User: The target is prephenate dehydrogenase.

Target sequence: MKILIIGLGLIGGSMARALKYNTEHYVAGYDIRRDAVRKALLVGAIDEIVENPDNLDGYDVVMLASYPSVTLDFFNVKASLIKKGAYVYDLGGIKRQVCEAGFAAAEKYGFCFVGGHPMAGIQYSGFEASRESLFNNATMLLVPHRDIDVRQLDFTVKLFKACGFTSVKITDAENHDRIIAYTSQLAHVLSNAYVKSPTAPEFKGYSAGSFRDLTRVAHLNAKMWAELFMDNRDNLIREVECLAHSLLEYSDAMKAGDTARLEQLLEDGCKINDEIKADEKK

Starting binder sequence: GKFFEKMMQDLVALFVEFGMSEEDADNLQTIMEAIFILYGNPGDYEKFYEKAKAALELFKDKGILTEKQFNQLLEKIKENLKKADDDNF

Advisor: All structures and binding effects discussed here are computed predictions, not measurements.

User: What does N27W/A54F/A55V do to the starting binder?

Advisor: This candidate ranks far worse, so the starting design remains the template. Originally, N27 in binder helix 2 hydrogen-bonds to target K161, while A54 and, marginally, A55 in helix 3 meet target V150. The edited binder cannot be placed reliably. The bulky rings may not fit, but no single edit can be blamed.

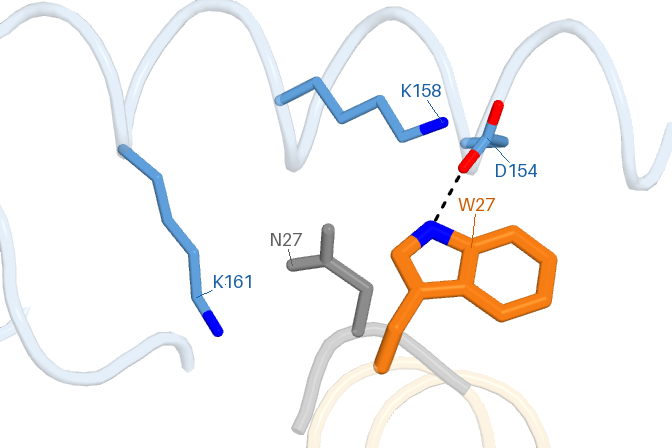
N27W is shown near target D154, K158 and K161, with the old side chain gray, the new one orange and target residues blue. Only one of the repeated predictions is pictured each time, with dashes for its possible hydrogen bonds; the description keeps to bonds found in a majority of the models.

User: How about T30K/K62D?

Advisor: Computed binding goes down, and the template stays. In helix 2, T30 rests against target V157 and V168, whereas lysine keeps only V157. In helix 3, K62 trades its salt bridge to target D154 for an aspartate beside that same acid. Repulsion plausibly contributes, despite added packing elsewhere.

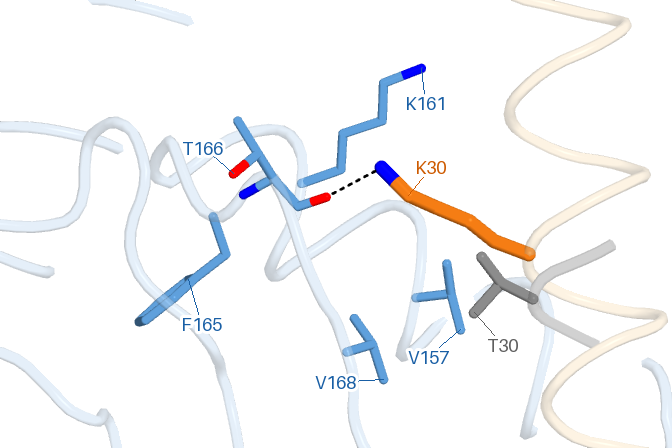
T30K is shown with target V157, K161 and V168.

User: What happens with I37R/F59Y?

Advisor: The candidate ranks better and becomes the template. Arginine in helix 2 preserves the isoleucine's contact with target I170 and adds a salt bridge to target D172. In helix 3, F59 only grazes target D154, while tyrosine lies against it and supplies a hydrogen bond. Both edits give a target acid a partner, and either could explain the gain.

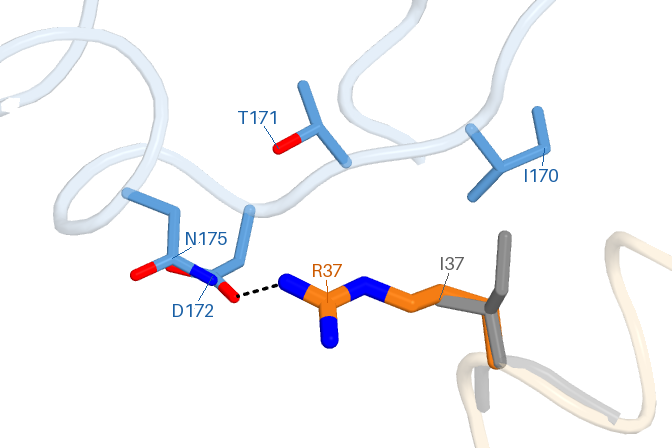
I37R appears beside target I170, T171, D172 and N175.

User: And Y39K/A55E?

Advisor: The predicted effect is strongly negative, so neither is kept. Y39 in helix 2 hydrogen-bonds to the backbone of target R146, but lysine finds no lasting partner. Glutamate at binder position 55 makes more contact than alanine, yet puts a negative charge against the target's hydrophobic V150 and acidic D154, probably a poor match. Binder R37 also loses its salt bridge.

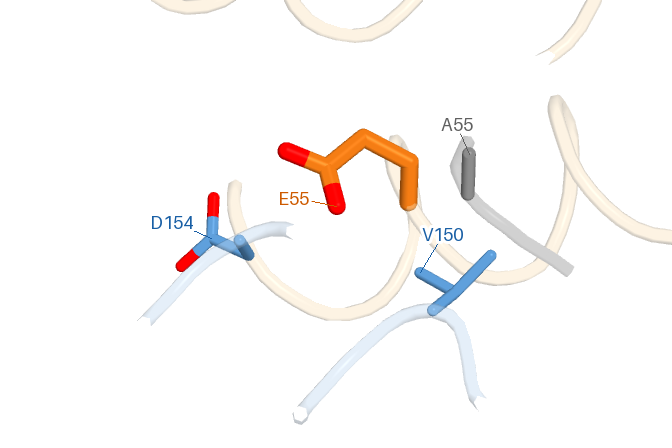
A55E is drawn with target V150 and D154.

User: How does D44K/A55G/L58Y fare?

Advisor: It is predicted to bind more weakly, leaving the template unchanged. D44, in a binder loop, forms a salt bridge with target R146 that lysine cannot make. In helix 3, Y58 covers target R151 and D154 as leucine does. G55 still skims target V150, but binder A54 loses its contact there. The missing charge pair or a helix loosened by glycine could be responsible.

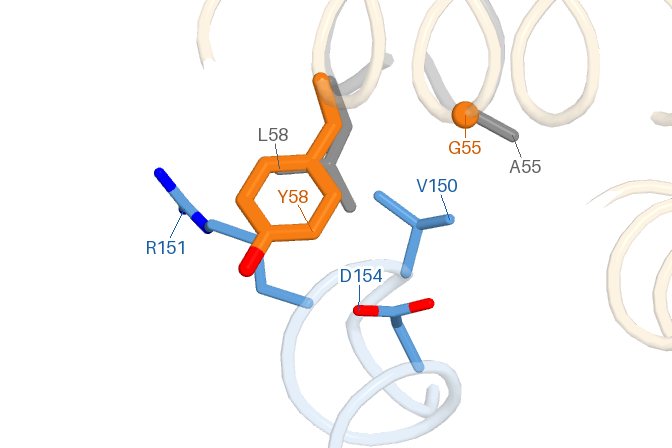
L58Y and A55G are shown near target V150, R151 and D154.

User: What about T30M/I31W?

Advisor: Computed binding drops sharply, and the edits are discarded. In the template's helix 2, T30 contacts target V157 and V168, and I31 meets target D154. No dependable binding arrangement emerges for the candidate. Both replacements are larger, so crowding on this helix face is a reasonable guess.

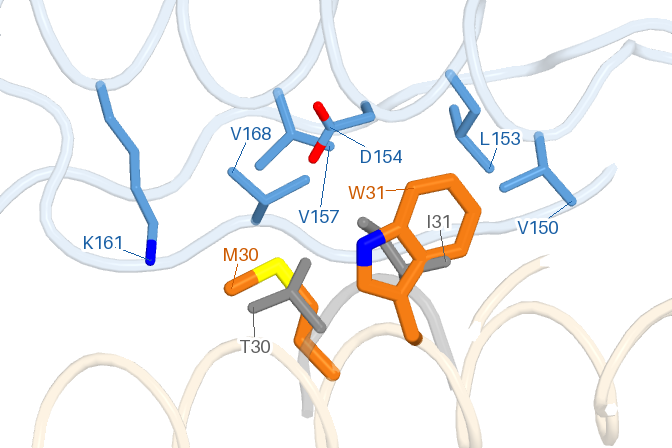
T30M and I31W appear with target L153, D154, V157 and V168.

User: What comes of P42Q/A55L/K62M?

Advisor: The predicted effect is positive, and all three edits enter the template. Leucine turns alanine's glancing contact with target V150 into hydrophobic packing. M62 gives up the salt bridge to target D154 but removes a positive charge near target K158. Q42, in helix 2, brushes target R146, where proline has no stable contact. Binder R37 and D44 lose their salt bridges too, so better packing or reduced repulsion may outweigh those losses.

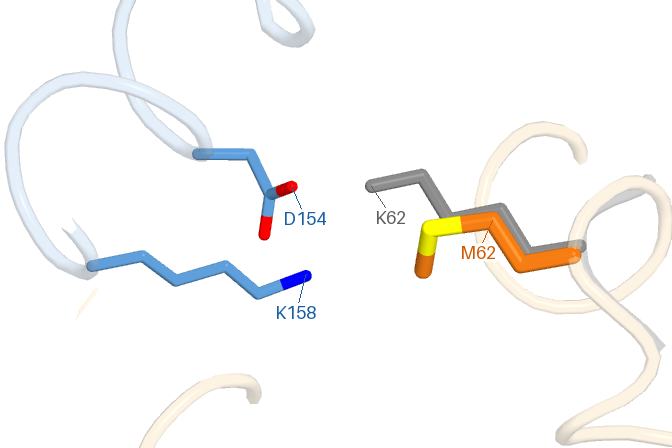
K62M is shown beside target D154 and K158.

User: How does Y39L/L55A compare?

Advisor: It ranks about the same, and the template is retained. L39 loses the hydrogen bond to the target R146 backbone, and A55 hardly reaches target V150. Meanwhile, binder A34 gains contact with target L153, and binder K51 hydrogen-bonds to the backbone of target I148. These may compensate, so leucine at 55 does not appear essential.

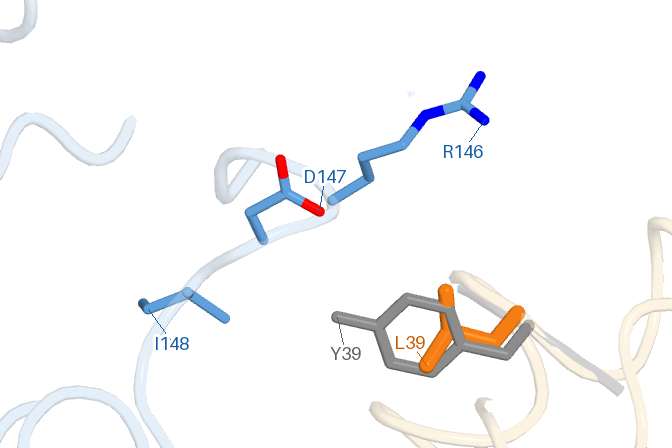
Y39L is drawn with target R146, D147 and I148.

User: What is predicted for N27E/R37H/Y59L?

Advisor: This candidate ranks far worse and is set aside. E27 exchanges a hydrogen bond to target K161 for a salt bridge to target K158, but also sits near the target's acidic D154. H37 stays against target I170 and hydrogen-bonds to its backbone. L59 loses tyrosine's hold on D154. Removing that acid's partner while bringing another acid close may explain the decline.

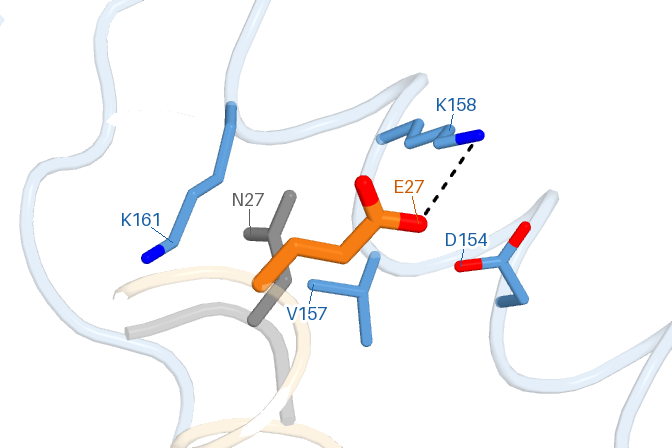
N27E appears near target D154, V157, K158 and K161.

User: And I31N/K47A/L55K?

Advisor: The combination is predicted to be strongly deleterious, so the template stands. There, I31 nestles against target L153, D154 and V157, K47 in helix 3 pairs with target D147, and L55 covers target V150. The candidate's position on the target is too uncertain to read contacts from. Polar side chains at two hydrophobic contacts are a plausible cause.

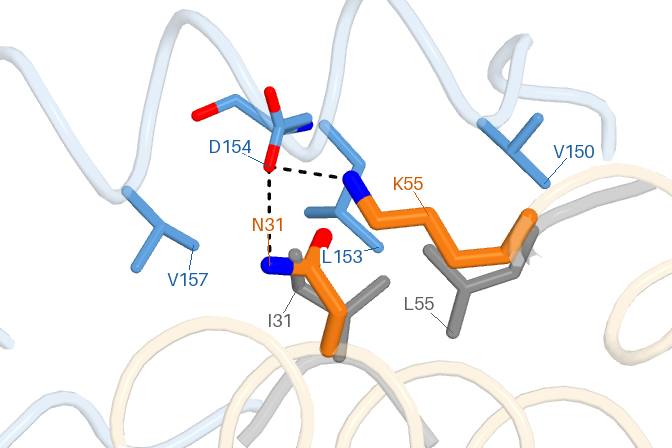
I31N and L55K are shown with target V150, L153, D154 and V157.

User: What does N27V/A52G/D87E do?

Advisor: Computed binding goes up, making this the new template. V27 keeps asparagine's contact with target K158 but loses the hydrogen bond to target K161. Binder positions 52 in helix 3 and 87 in helix 4 have no persistent target contact before or after. Valine may suit the hydrocarbon stretch of K158, though the contacts do not really explain the gain.

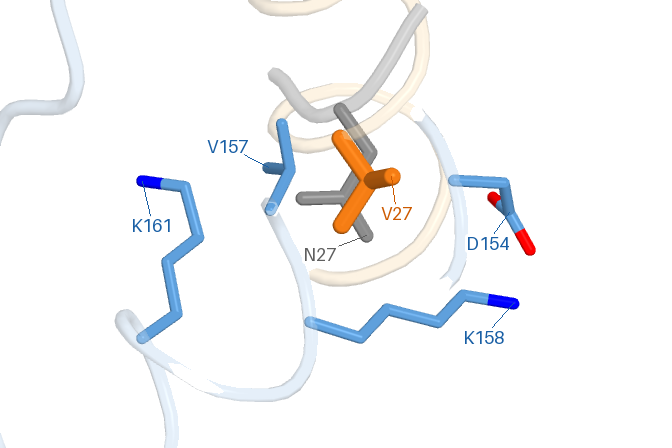
N27V is drawn beside target D154, V157, K158 and K161.

User: How about K51Q/Q69D?

Advisor: The pair is predicted to be neutral and is not carried forward. K51 in helix 3 leans on target V150, while glutamine only skims target I148, D149 and V150. Binder position 69, in helix 4, stays out of contact. The salt bridge from binder K47 to target D147 disappears without evident cost.

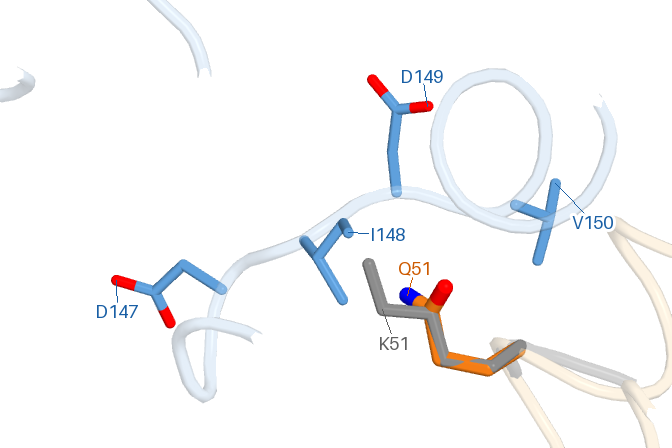
K51Q appears with target D147, I148, D149 and V150.

User: What happens with D26E/Q42S/Y59F?

Advisor: It ranks worse, so the template holds. In helix 2, E26 keeps aspartate's salt bridge to target K161, and S42 remains marginal at target R146. F59 lacks the hydroxyl that bonds to target D154 and now scarcely meets it. That loss is the likeliest cause, although it is not isolated, and binder T30, I31 and K51 also lose some packing.

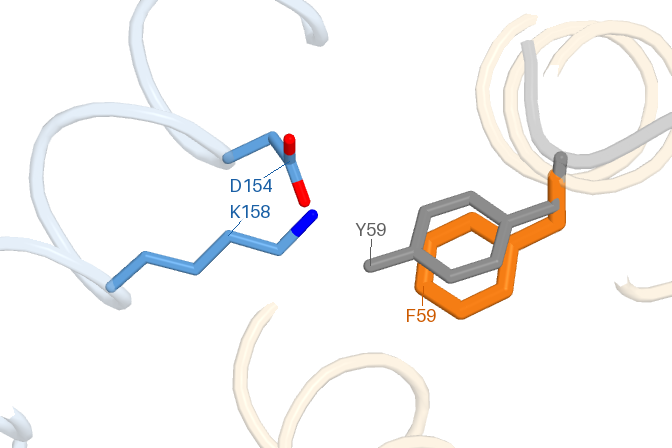
Y59F is shown near target D154 and K158.

User: And D44Y/K51I/L55Q?

Advisor: This candidate is predicted to bind much more weakly and is dropped. Y44 loses the salt bridge to target R146, I51 only grazes target V150, and Q55 leaves V150 to hydrogen-bond with target D154. Binder L38, K47 and Y59 lose contacts as well. The new hydrogen bond apparently cannot offset uncovering V150 and loosening the grip on the adjacent target loop.

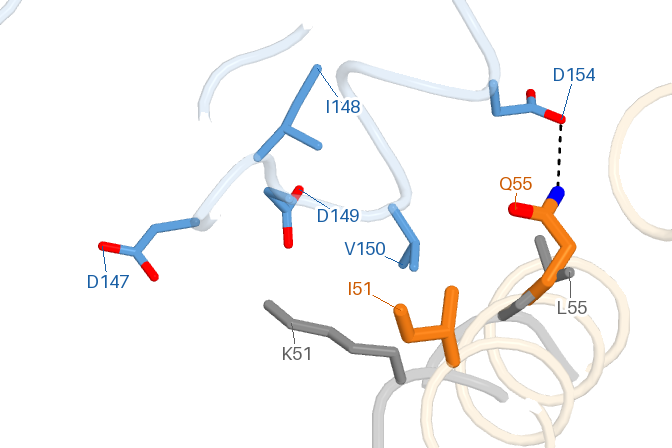
K51I and L55Q are drawn with target D147, I148, V150 and D154.

User: How does Y39N/Q42M fare?

Advisor: Computed binding is essentially unchanged, and the template stays. N39 loses tyrosine's hydrogen bond to the target R146 backbone and retains only faint contact, while M42 is as peripheral as glutamine. Some packing elsewhere also goes. Together with Y39L/L55A, this suggests that the hydrogen bond is dispensable.

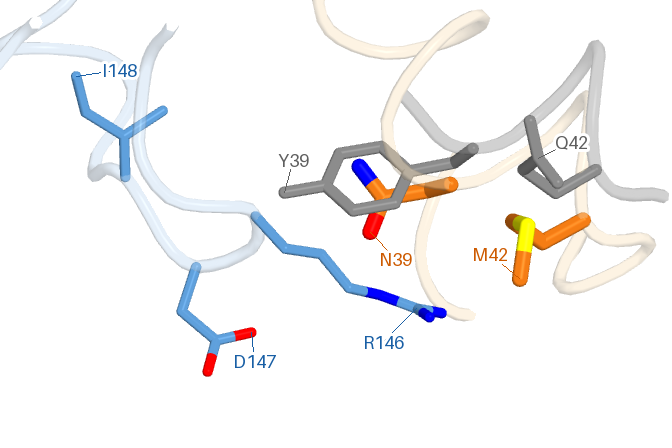
Y39N and Q42M appear beside target R146, D147 and I148.

User: What about I31S/Y39L/Y59M?

Advisor: The predicted effect is large and negative, so none is adopted. Where I31 spans target L153, D154 and V157, serine reaches only L153. M59 loses the hydrogen bond to D154, and L39 contacts target R146 without bonding to its backbone. Since Y39L is tolerated in another candidate, binder positions 31 and 59 are the stronger suspects.

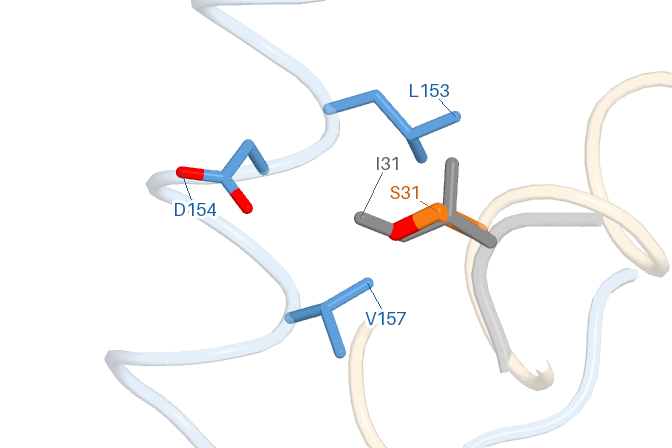
I31S is shown with target L153, D154 and V157.

User: What is the effect of K51Q/F89Q?

Advisor: It ranks about level with the template, which is kept. Q51 lies against target V150 as lysine does, and position 89, at the binder's tail, engages the target in neither form. Binder K47 again loses its salt bridge to target D147, suggesting that this pair contributes little.

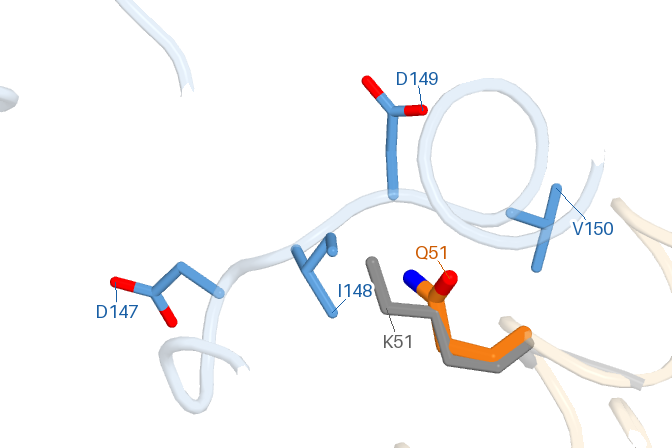
K51Q is drawn near target D147, I148, D149 and V150.

User: Which design is best overall, and what does this target want from a binder?

Advisor: The best carries N27V/I37R/P42Q/A52G/A55L/F59Y/K62M/D87E. It ranks far better than the start and has a confidently predicted interface.

Final sequence: GKFFEKMMQDLVALFVEFGMSEEDADVLQTIMEAIFRLYGNQGDYEKFYEKGKALLELYKDMGILTEKQFNQLLEKIKENLKKADDENF

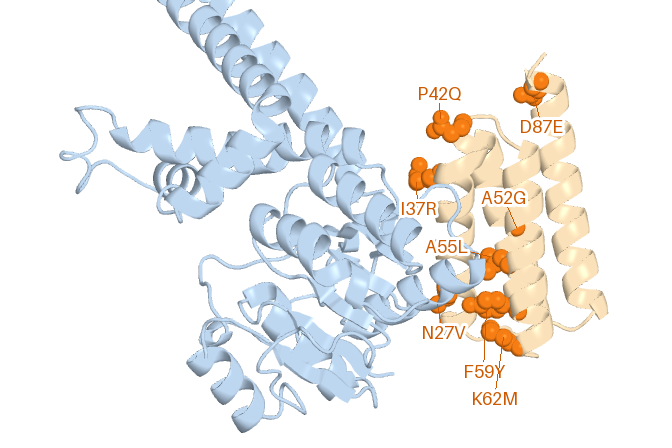
The whole final complex is shown with the target pale blue, the binder pale orange and side chains that differ from the start as orange spheres.

The predictions favor small to medium, mostly nonpolar side chains along binder helix 2. V27 meets target K158, T30 and I31 cover the target patch around L153, V157 and V168, and A34 and L38 meet target I170. In binder helix 3, they favor nonpolar A54 and L55 against target V150, L58 across target R151 and D154, and tyrosine at 59 to hydrogen-bond with D154.

Around this core, binder D26, D44 and K47 pair with target K161, R146 and D147, respectively, though the last pair seems expendable. Binder position 39 appears to tolerate leucine or asparagine, and 51 glutamine.

The predictions disfavor candidates with bulky replacements at binder positions 27, 30, 31 or 54, polar residues at 31 or 55, acids near target D154, or loss of D44 or Y59. Because the edits come in groups, each of these preferences remains an inference.